# Reading a minibinder interface on a MurR/RpiR regulator

The target is a MurR/RpiR family transcriptional regulator from Eubacteriales, possibly a single domain of it: MAMYIHREVIFLKNLHFSQQHLLNETEHKVLSCILNAIEQGDTKINIRMIARQAYVSTTTVIKLAKKLGYQGYSDMIYSLRHSVDEEQKPAEGIELTSILDPVNEPAIDMFVELLLKHQNNCIFVIGLGFSTIASSYFMRRLATLGFLAYDGSPSDMMRREDTPSLCIFFSKSGETKDLINIAQCAKAAGHDIALITANGSSALADLSSPHLVIRSTGSVAYNVPDFFIGRTIILLEYILSKLVLYLH

The starting binder is a helical miniprotein of 89 residues: MSARERYAEAFESQIDSLEEYVSEAEVEELRRQFERAKDGRSDEALAEVERAILELKPEADDRGDRSFRLLIELMQWAFRRFAALVRAQ

Modelled complex:
């Protein structure tokens, strides 16, 4: 009990000041249920379970996630797990030189090979929220190199079920339900699935071959920078630098 | 893995995703209906699943939940493809 209250206080202090005092008693109860489930090590914390435990609707849980600055429930769960781990690390500032982590060269080589495989196929980029900045950048870069690169929509990808394409997903958590559902349909339609994420153990990562994992430097709230998008763009430029060596 | 199996797998995963939007009883009922339909021997079983998916749409529209609507559309698409492959055999 006291540990869960302490964790909620630590979490709330890491939010923007304007958000701390806006939670009502019901919203605190929902947050406590979530933090308790994370503390117990539950690997699957579905929204229905939390809603049932807190005696609220799933809509109430989703509204809380958005009130706290997340894109949805799954985004909130991923971020809360990540922030819990970082709260237990020694207190350190972010050094600029530590932003550039070593890359997984075999996974990058697989990405380059996959792009080359689809030189004459459609390549769809799919992201939500801030991830669209990275996905749109990559789409534009690929287009200037002669690839058939487009912003992905479910209808466009589903209409191409007999013409295999590449679908590249951009998701920090890898747990965004909309993207998972889209990826499952794309895989069923015979498309190749690739992912750039901060979470290599995610549902999207399980659906993709390959996936690239980018370390995020931990923020508690959605709208606090954690370098994920910046690192993604640097990684995409590295991929492009390798890709152009094979283009004629 | 055959196209039939890929669409069945996608649909089964989508049934699991419904847990975020409808009751456990509704999810279990749809799961049972799909199990009856999977072998493709009953046109009635296939139609029953199709009706069950369509009956979710007004509920999603009433809530204004874009993610729920998307899930239903993806479920309709996956099941239609599965059913078409089953009926062709």
């Amino acid at each position: 009990m006291a540990m869960y209250i302490h964790r909620e206080v630590i979490f709330l202090k890491n939010l923007h000041f304007s958000q701390q005092h806006l939670l009502n008693e019901t919203e605190h109860k929902v947050l406590s249920c979530i933090l308790n489930a994370i503390e117990q090590g539950d690997t699957k914390i579905n929204i229905r379970m939390i809603a049932r435990q807190a005696y609220v609707s799933t809509t109430t849980v989703i509204k809380l996630a958005k009130k706290l600055g997340y894109q949805g429930y799954s985004d909130m769960i991923y971020s809360l797990r990540h922030s819990v781990d970082e709260e237990q690390k020694p207190a350190e500032g972010i050094e600029l030189t530590s932003i550039l982590d070593p890359v997984n060269e075999p996974a990058i080589d697989m990405f380059v090979e996959l792009l080359l495989k689809h030189q004459n196929n459609c390549i769809f980029v799919i992201g939500l929220g801030f991830s669209t900045i990275a996905s749109s950048y990559f789409m534009r870069r690929l287009a200037t190199l002669g690839f058939l690169a487009y912003d992905g929509s479910p209808s466009d990808m589903m209409r191409r079920e007999d013409t295999p394409s590449l679908c590249i997903f951009f998701s920090k958590s890898g747990e965004t339900k909309d993207l998972i559902n889209i990826a499952q349909c794309a895989k069923a339609a015979g498309h190749d699935i690739a992912l750039i994420t901060a979470n290599g153990s995610s549902a999207l990562a399980d659906l993709s071959s390959p996936h690239l994992v980018i370390r995020s430097t931990g923020s508690v709230a959605y709208n606090v920078p954690d370098f994920f998008i910046g690192r993604t763009i640097i990684l995409l430029e590295y991929i492009l630098s390798k890709l152009v060596l094979y283009l004629h | 893995m055959s196209a039939r199996e890929r669409y069945a797998e996608a649909f089964e995963s989508q049934i699991d995703s419904l847990e975020e939007y409808v009751s456990e009883a509704e999810v279990e009922e749809l799961r049972r209906q799909f199990e009856r339909a999977k072998d493709g021997r009953s046109d009635e079983a296939l139609a029953e699943v199709e009706r069950a998916i369509l009956e979710l749409k007004p509920e999603a529209d009433d809530r204004g939940d874009r993610s729920f609507r998307l899930l239903i559309e993806l479920m309709q698409w996956a099941f239609r493809r599965f059913a078409a492959l089953v009926r062709a055999q």

The site on the target is mostly helical. It includes the stretch from Lys177 to Ala189, with Pro154, Met158, the loop residues Glu161 and Asp162, and a separate part of the chain around Arg48. The binder meets it mainly through helices 1 and 4.

All structures and binding outcomes here come from computation, and none has been measured. Each round makes one or more swaps in the running best and is compared with it.

## The Met158–Ala189 patch

Round 1 tries W77E in binder helix 4, where Trp77 lies against the target's Met158, Cys185 and Ala189. The swap is predicted to be severely damaging, and the model can no longer place the binder with confidence. Glutamate probably cannot cover this nonpolar patch as an indole ring does, and burying its charge there would be costly.

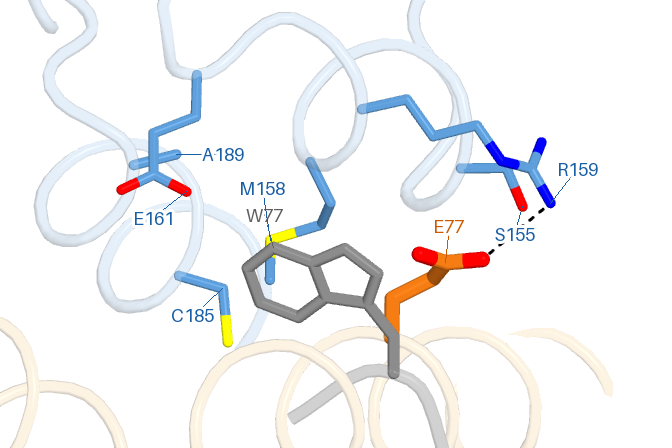
W77E near target Met158, Cys185 and Ala189, with the old side chain in gray, the new one in orange and target residues in blue. Throughout, dashed lines are the polar contacts of just the one model drawn; the discussion ignores those that don't recur across predictions.

## Along helix 1

In round 2 the swap is S17N, at a serine that hydrogen-bonds to the target's Asn181. This is predicted to be advantageous, and the variant becomes the running best. Asn17 keeps the bond, while binder Tyr7 gains packing on target Ala189. An amide reaches farther than a hydroxyl and may meet Asn181 at a better angle.

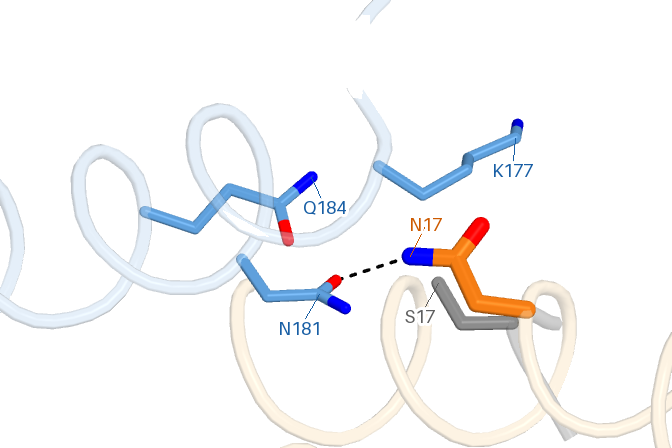
S17N beside target Lys177, Asn181 and Gln184.

Round 3 combines R6Q and A10E. Binder Arg6 rests on the target's Ala188 and hydrogen-bonds to its backbone, and Ala10 sits against target Gln184. Together the swaps are predicted to be highly damaging, leaving no reliable bound arrangement. Glutamine may fall short of the backbone, or glutamate may crowd a close approach between helices. This round cannot separate the two.

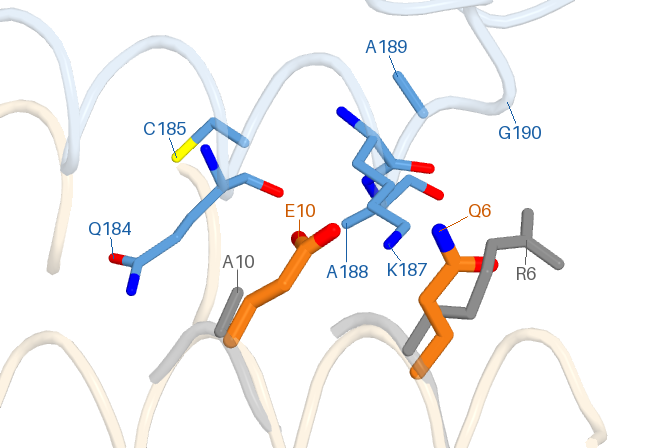
R6Q and A10E, with the variant laid onto the earlier design's pose, near target Gln184, Lys187 and Ala188.

Round 4 pairs S13R with E20D. In the running best, Ser13 only grazes the target's Gln184, while Glu20 packs against target Ile47 and Lys177 and hydrogen-bonds to target Ser74. The prediction is that the pair is advantageous, so both swaps carry forward. Arg13 now lies along Gln184, and Asp20 trades the old contacts for a salt bridge with Lys177. The added packing, the charge pair or both could be responsible.

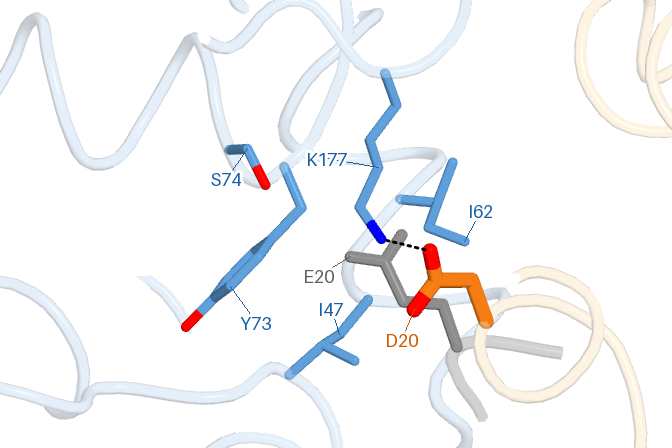
E20D among target Ile47, Ser74 and Lys177.

## Around Asn181 and Lys177

Round 5 makes L74M in helix 4, where the binder's Leu74 nestles against target Asn181, Ile182 and Cys185. The change is predicted to be very damaging. Met74 touches the same residues, so the contacts alone do not explain this. Possibly the flexible, unbranched chain fills the space less snugly than leucine.

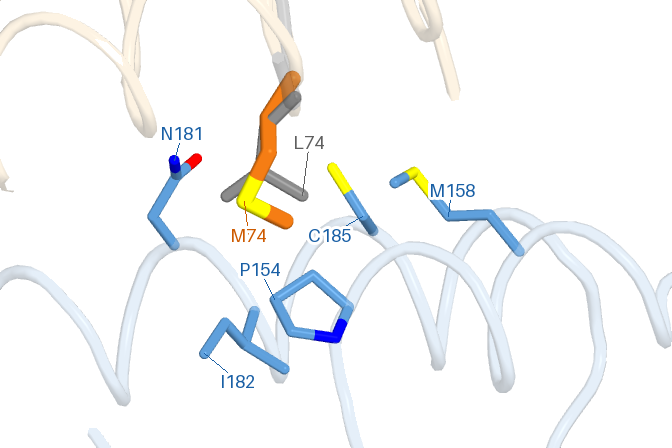
L74M with target Asn181, Ile182 and Cys185.

Round 6 joins L74M to Y21D. Leu74 has the contacts just described, and Tyr21, in helix 1, has no lasting contact with the target. Again the predicted result is severely damaging. Asp21 forms a salt bridge with target Lys177, and Met74 also reaches target Met158, but these additions evidently do not make up for replacing the leucine.

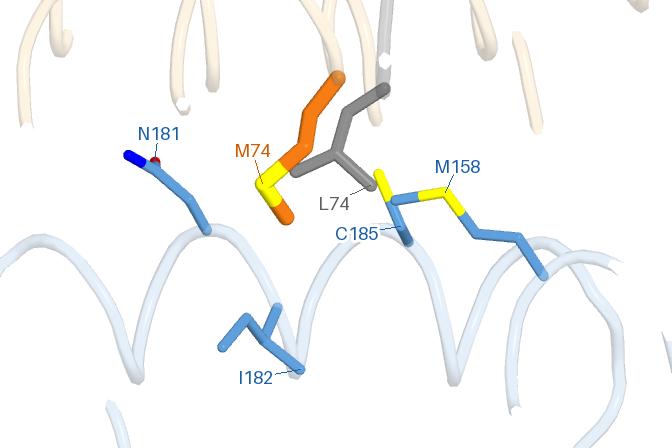
L74M beside target Met158, Asn181, Ile182 and Cys185.

Round 7 tries Y21D alone, replacing the same tyrosine that stays clear of the target. It is predicted to be damaging, though less so than the pair. The salt bridge to target Lys177 forms again. That lysine already has binder Asp20 as a partner, so another acid may add little, and the tyrosine may help support the binder's own fold.

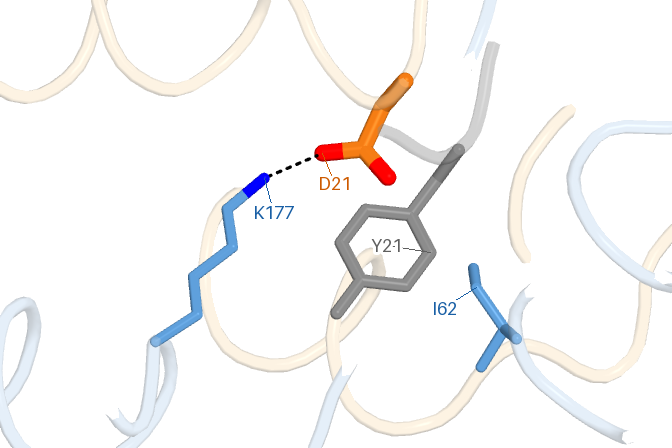
Y21D near target Ile62 and Lys177.

In round 8, Q14H replaces a helix 1 glutamine that hydrogen-bonds to the target's Gln184 and packs against its Cys185. The model predicts a strongly damaging effect. His14 touches Asn181 and Cys185 but makes no bond to Gln184. A rigid, polar ring may fit awkwardly between the helices.

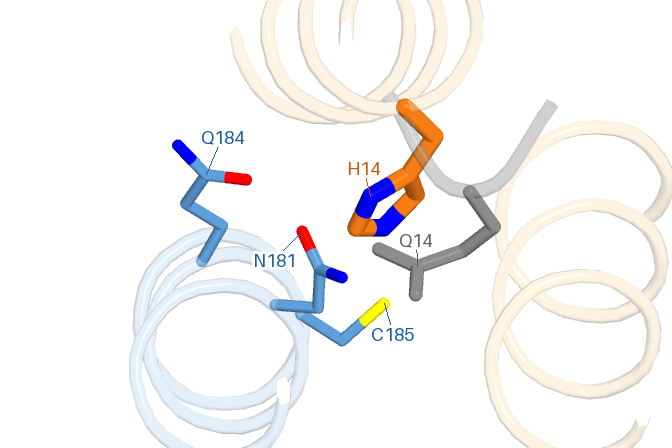
Q14H facing target Asn181, Gln184 and Cys185.

## The Glu161–Asp162 loop

Round 9 tests R81I. Arg81, in binder helix 4, lies against the target's Glu161 and forms salt bridges with it and with Asp162. The swap is predicted to be highly damaging, and no dependable docked structure emerges. Isoleucine is short and uncharged, so it presumably leaves this acidic loop without a partner.

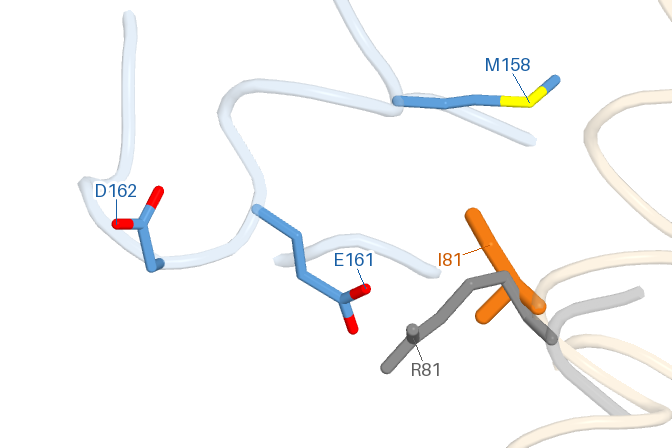
R81I near target Met158, Glu161 and Asp162.

## The Ile182 surface and its neighbors

Round 10 introduces L74T at the leucine that meets target Asn181, Ile182 and Cys185. Threonine is predicted to be very damaging here. It keeps Asn181 and Ile182 but loses Cys185. Elsewhere, binder Ala10, Gln14 and Glu73 gain packing on target Cys185, Asn181 and Pro154, respectively. The helices may be shifting around a gap left by the smaller, more polar side chain. Together with methionine, this suggests that leucine's particular shape matters.

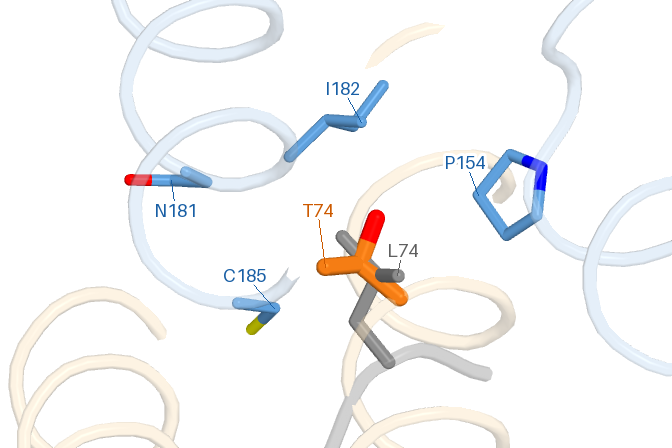
L74T with target Pro154, Asn181, Ile182 and Cys185.

Round 11 brings together E19D and L70N. Glu19 in helix 1 forms a salt bridge with the target's Arg48, and Leu70 in helix 4 packs against target Pro154, Asp178 and Ile182. A severely damaging outcome is predicted for the pair. Asp19 has a backbone hydrogen bond to Arg48 in place of the bridge, and Asn70 holds no stable contact. Either loss could contribute.

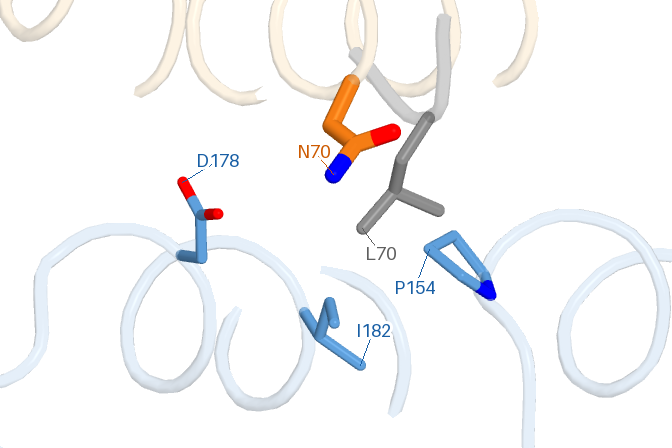
L70N near target Pro154, Asp178 and Ile182.

Round 12 makes Q14L, at the glutamine that bonds to target Gln184 and touches Cys185. This swap is predicted to be advantageous and joins the running best. Leu14 gives up those contacts and packs on target Asn181. Leucine and histidine both lose the hydrogen bond, so that loss alone cannot explain the histidine result. More likely, this position suits an aliphatic, helix-favoring side chain better than a polar ring.

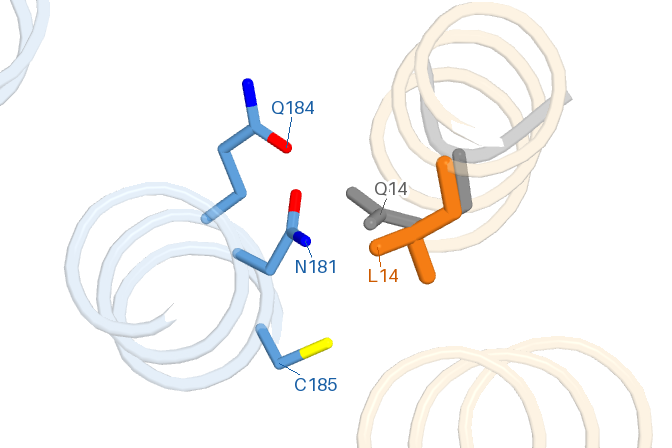
Q14L facing target Asn181, Gln184 and Cys185.

Round 13 combines R63E with L74M. Arg63, in binder helix 3, just brushes the target's Thr59, and Leu74 still sits on target Asn181, Ile182 and Cys185. The combination is predicted to be strongly damaging. Glu63 has no persistent contact, Met74 adds target Met158 to the leucine's partners, and binder Trp77 gains a hydrogen bond to the Met158 backbone. Earlier rounds make methionine the likelier cause, though the effect of R63E is unresolved.

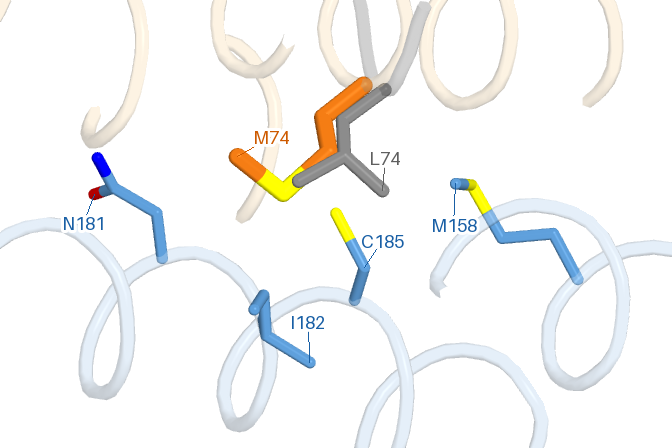
L74M among target Met158, Asn181, Ile182 and Cys185.

Round 14 applies L74M by itself to the running best that now contains Leu14, with Leu74 touching the same target residues as before. The swap is once more predicted to be very damaging. Met74 retains those contacts, but binder Leu70 loses its packing on target Ile182. Methionine alone is therefore enough for a large predicted penalty, perhaps because it fits poorly and unsettles its neighbor.

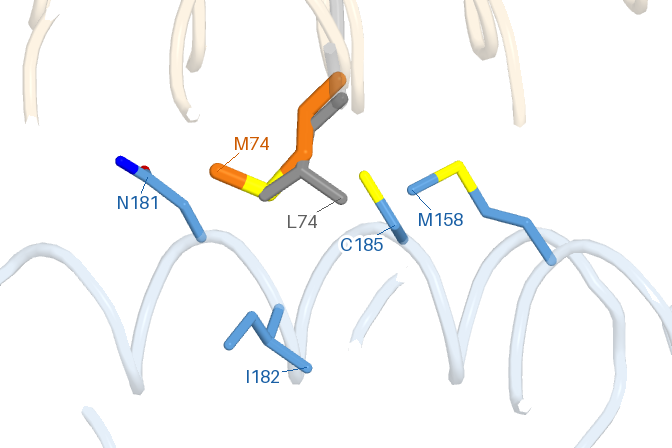
L74M on its own, with target Met158, Asn181, Ile182 and Cys185.

Round 15 isolates L70N, replacing the leucine that covers target Pro154, Asp178 and Ile182. Even singly, it is predicted to be severely damaging. Asn70 again fails to stay in touch with the target, probably because a small amide cannot replace nonpolar packing against proline and isoleucine. This swap could account for round 11, so the effect of E19D remains unknown.

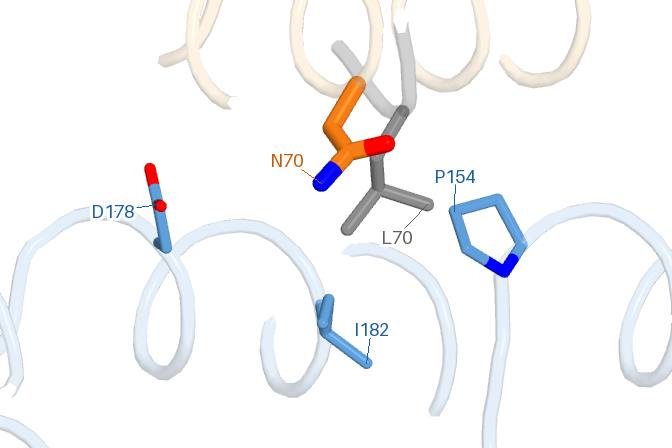
L70N on its own, beside target Pro154, Asp178 and Ile182.

## The start of helix 4

In round 16, R66E reverses the charge of the binder's Arg66, which makes no sustained contact with the target. The swap is predicted to be tolerated, with essentially no change, and the running best stays as it is. Glu66 also stays clear of the target, which probably explains why its charge matters so little.

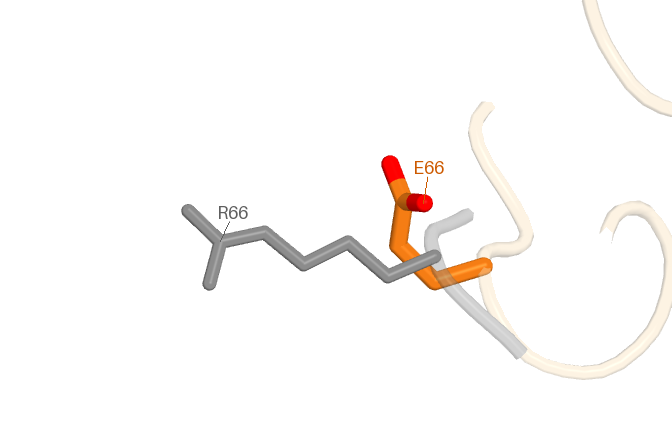
R66E, with no target residue close enough to be drawn.

## The Gln184–Ala188 face

Round 17 tries A10I in helix 1, where Ala10 lightly touches the target's Gln184 and Ala188. Isoleucine is predicted to be damaging and is not kept. It packs against both residues, and binder Tyr7 gains a hydrogen bond to the Ala188 backbone, so the contacts give no clear explanation. A bulky, β-branched residue may crowd this spot or favor the helix less than alanine does.

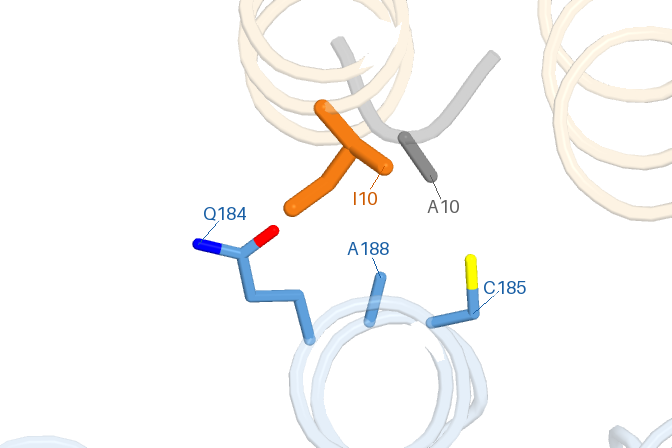
A10I against target Gln184, Cys185 and Ala188.

## What this target wants

The best design overall comes from round 12 and carries S13R, Q14L, S17N and E20D. Its interface is modelled with confidence, and it is predicted to be far better than the starting binder.

Its sequence is: MSARERYAEAFERLIDNLEDYVSEAEVEELRRQFERAKDGRSDEALAEVERAILELKPEADDRGDRSFRLLIELMQWAFRRFAALVRAQ

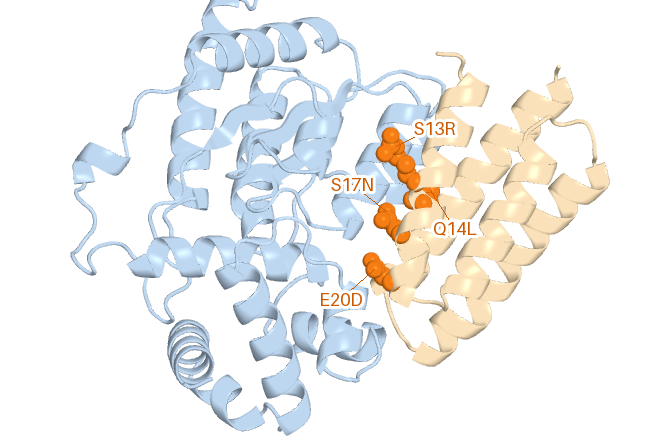
The whole final complex, with the target in pale blue, the binder in pale orange and the side chains that differ from the start as orange spheres.

The predictions favor a nonpolar stripe on binder helix 4: Leu70 over target Pro154 and Ile182, Leu74 against Asn181, Ile182 and Cys185, and Trp77 across Met158, Cys185 and Ala189. Beyond it, they favor the long, positive Arg81 facing the target's Glu161 and Asp162.

On helix 1, they favor aliphatic Leu14 against target Asn181, the amide of Asn17 bonding to Asn181 and Lys177, and a small Ala10. Arg13 on target Gln184 and Asp20 opposite Lys177 are supported only as a pair. Binder Arg6 at target Ala188, and binder Glu19 and Glu24 at target Arg48, also contribute contacts, but none is tested alone. Binder position 66 accepts either charge.

The predictions argue against polar replacements in the helix 4 stripe, methionine at 74, removing the charge at 81, histidine at 14, isoleucine at 10 and aspartate at 21. On this surface, a well-fitting side chain appears to matter more than an extra contact.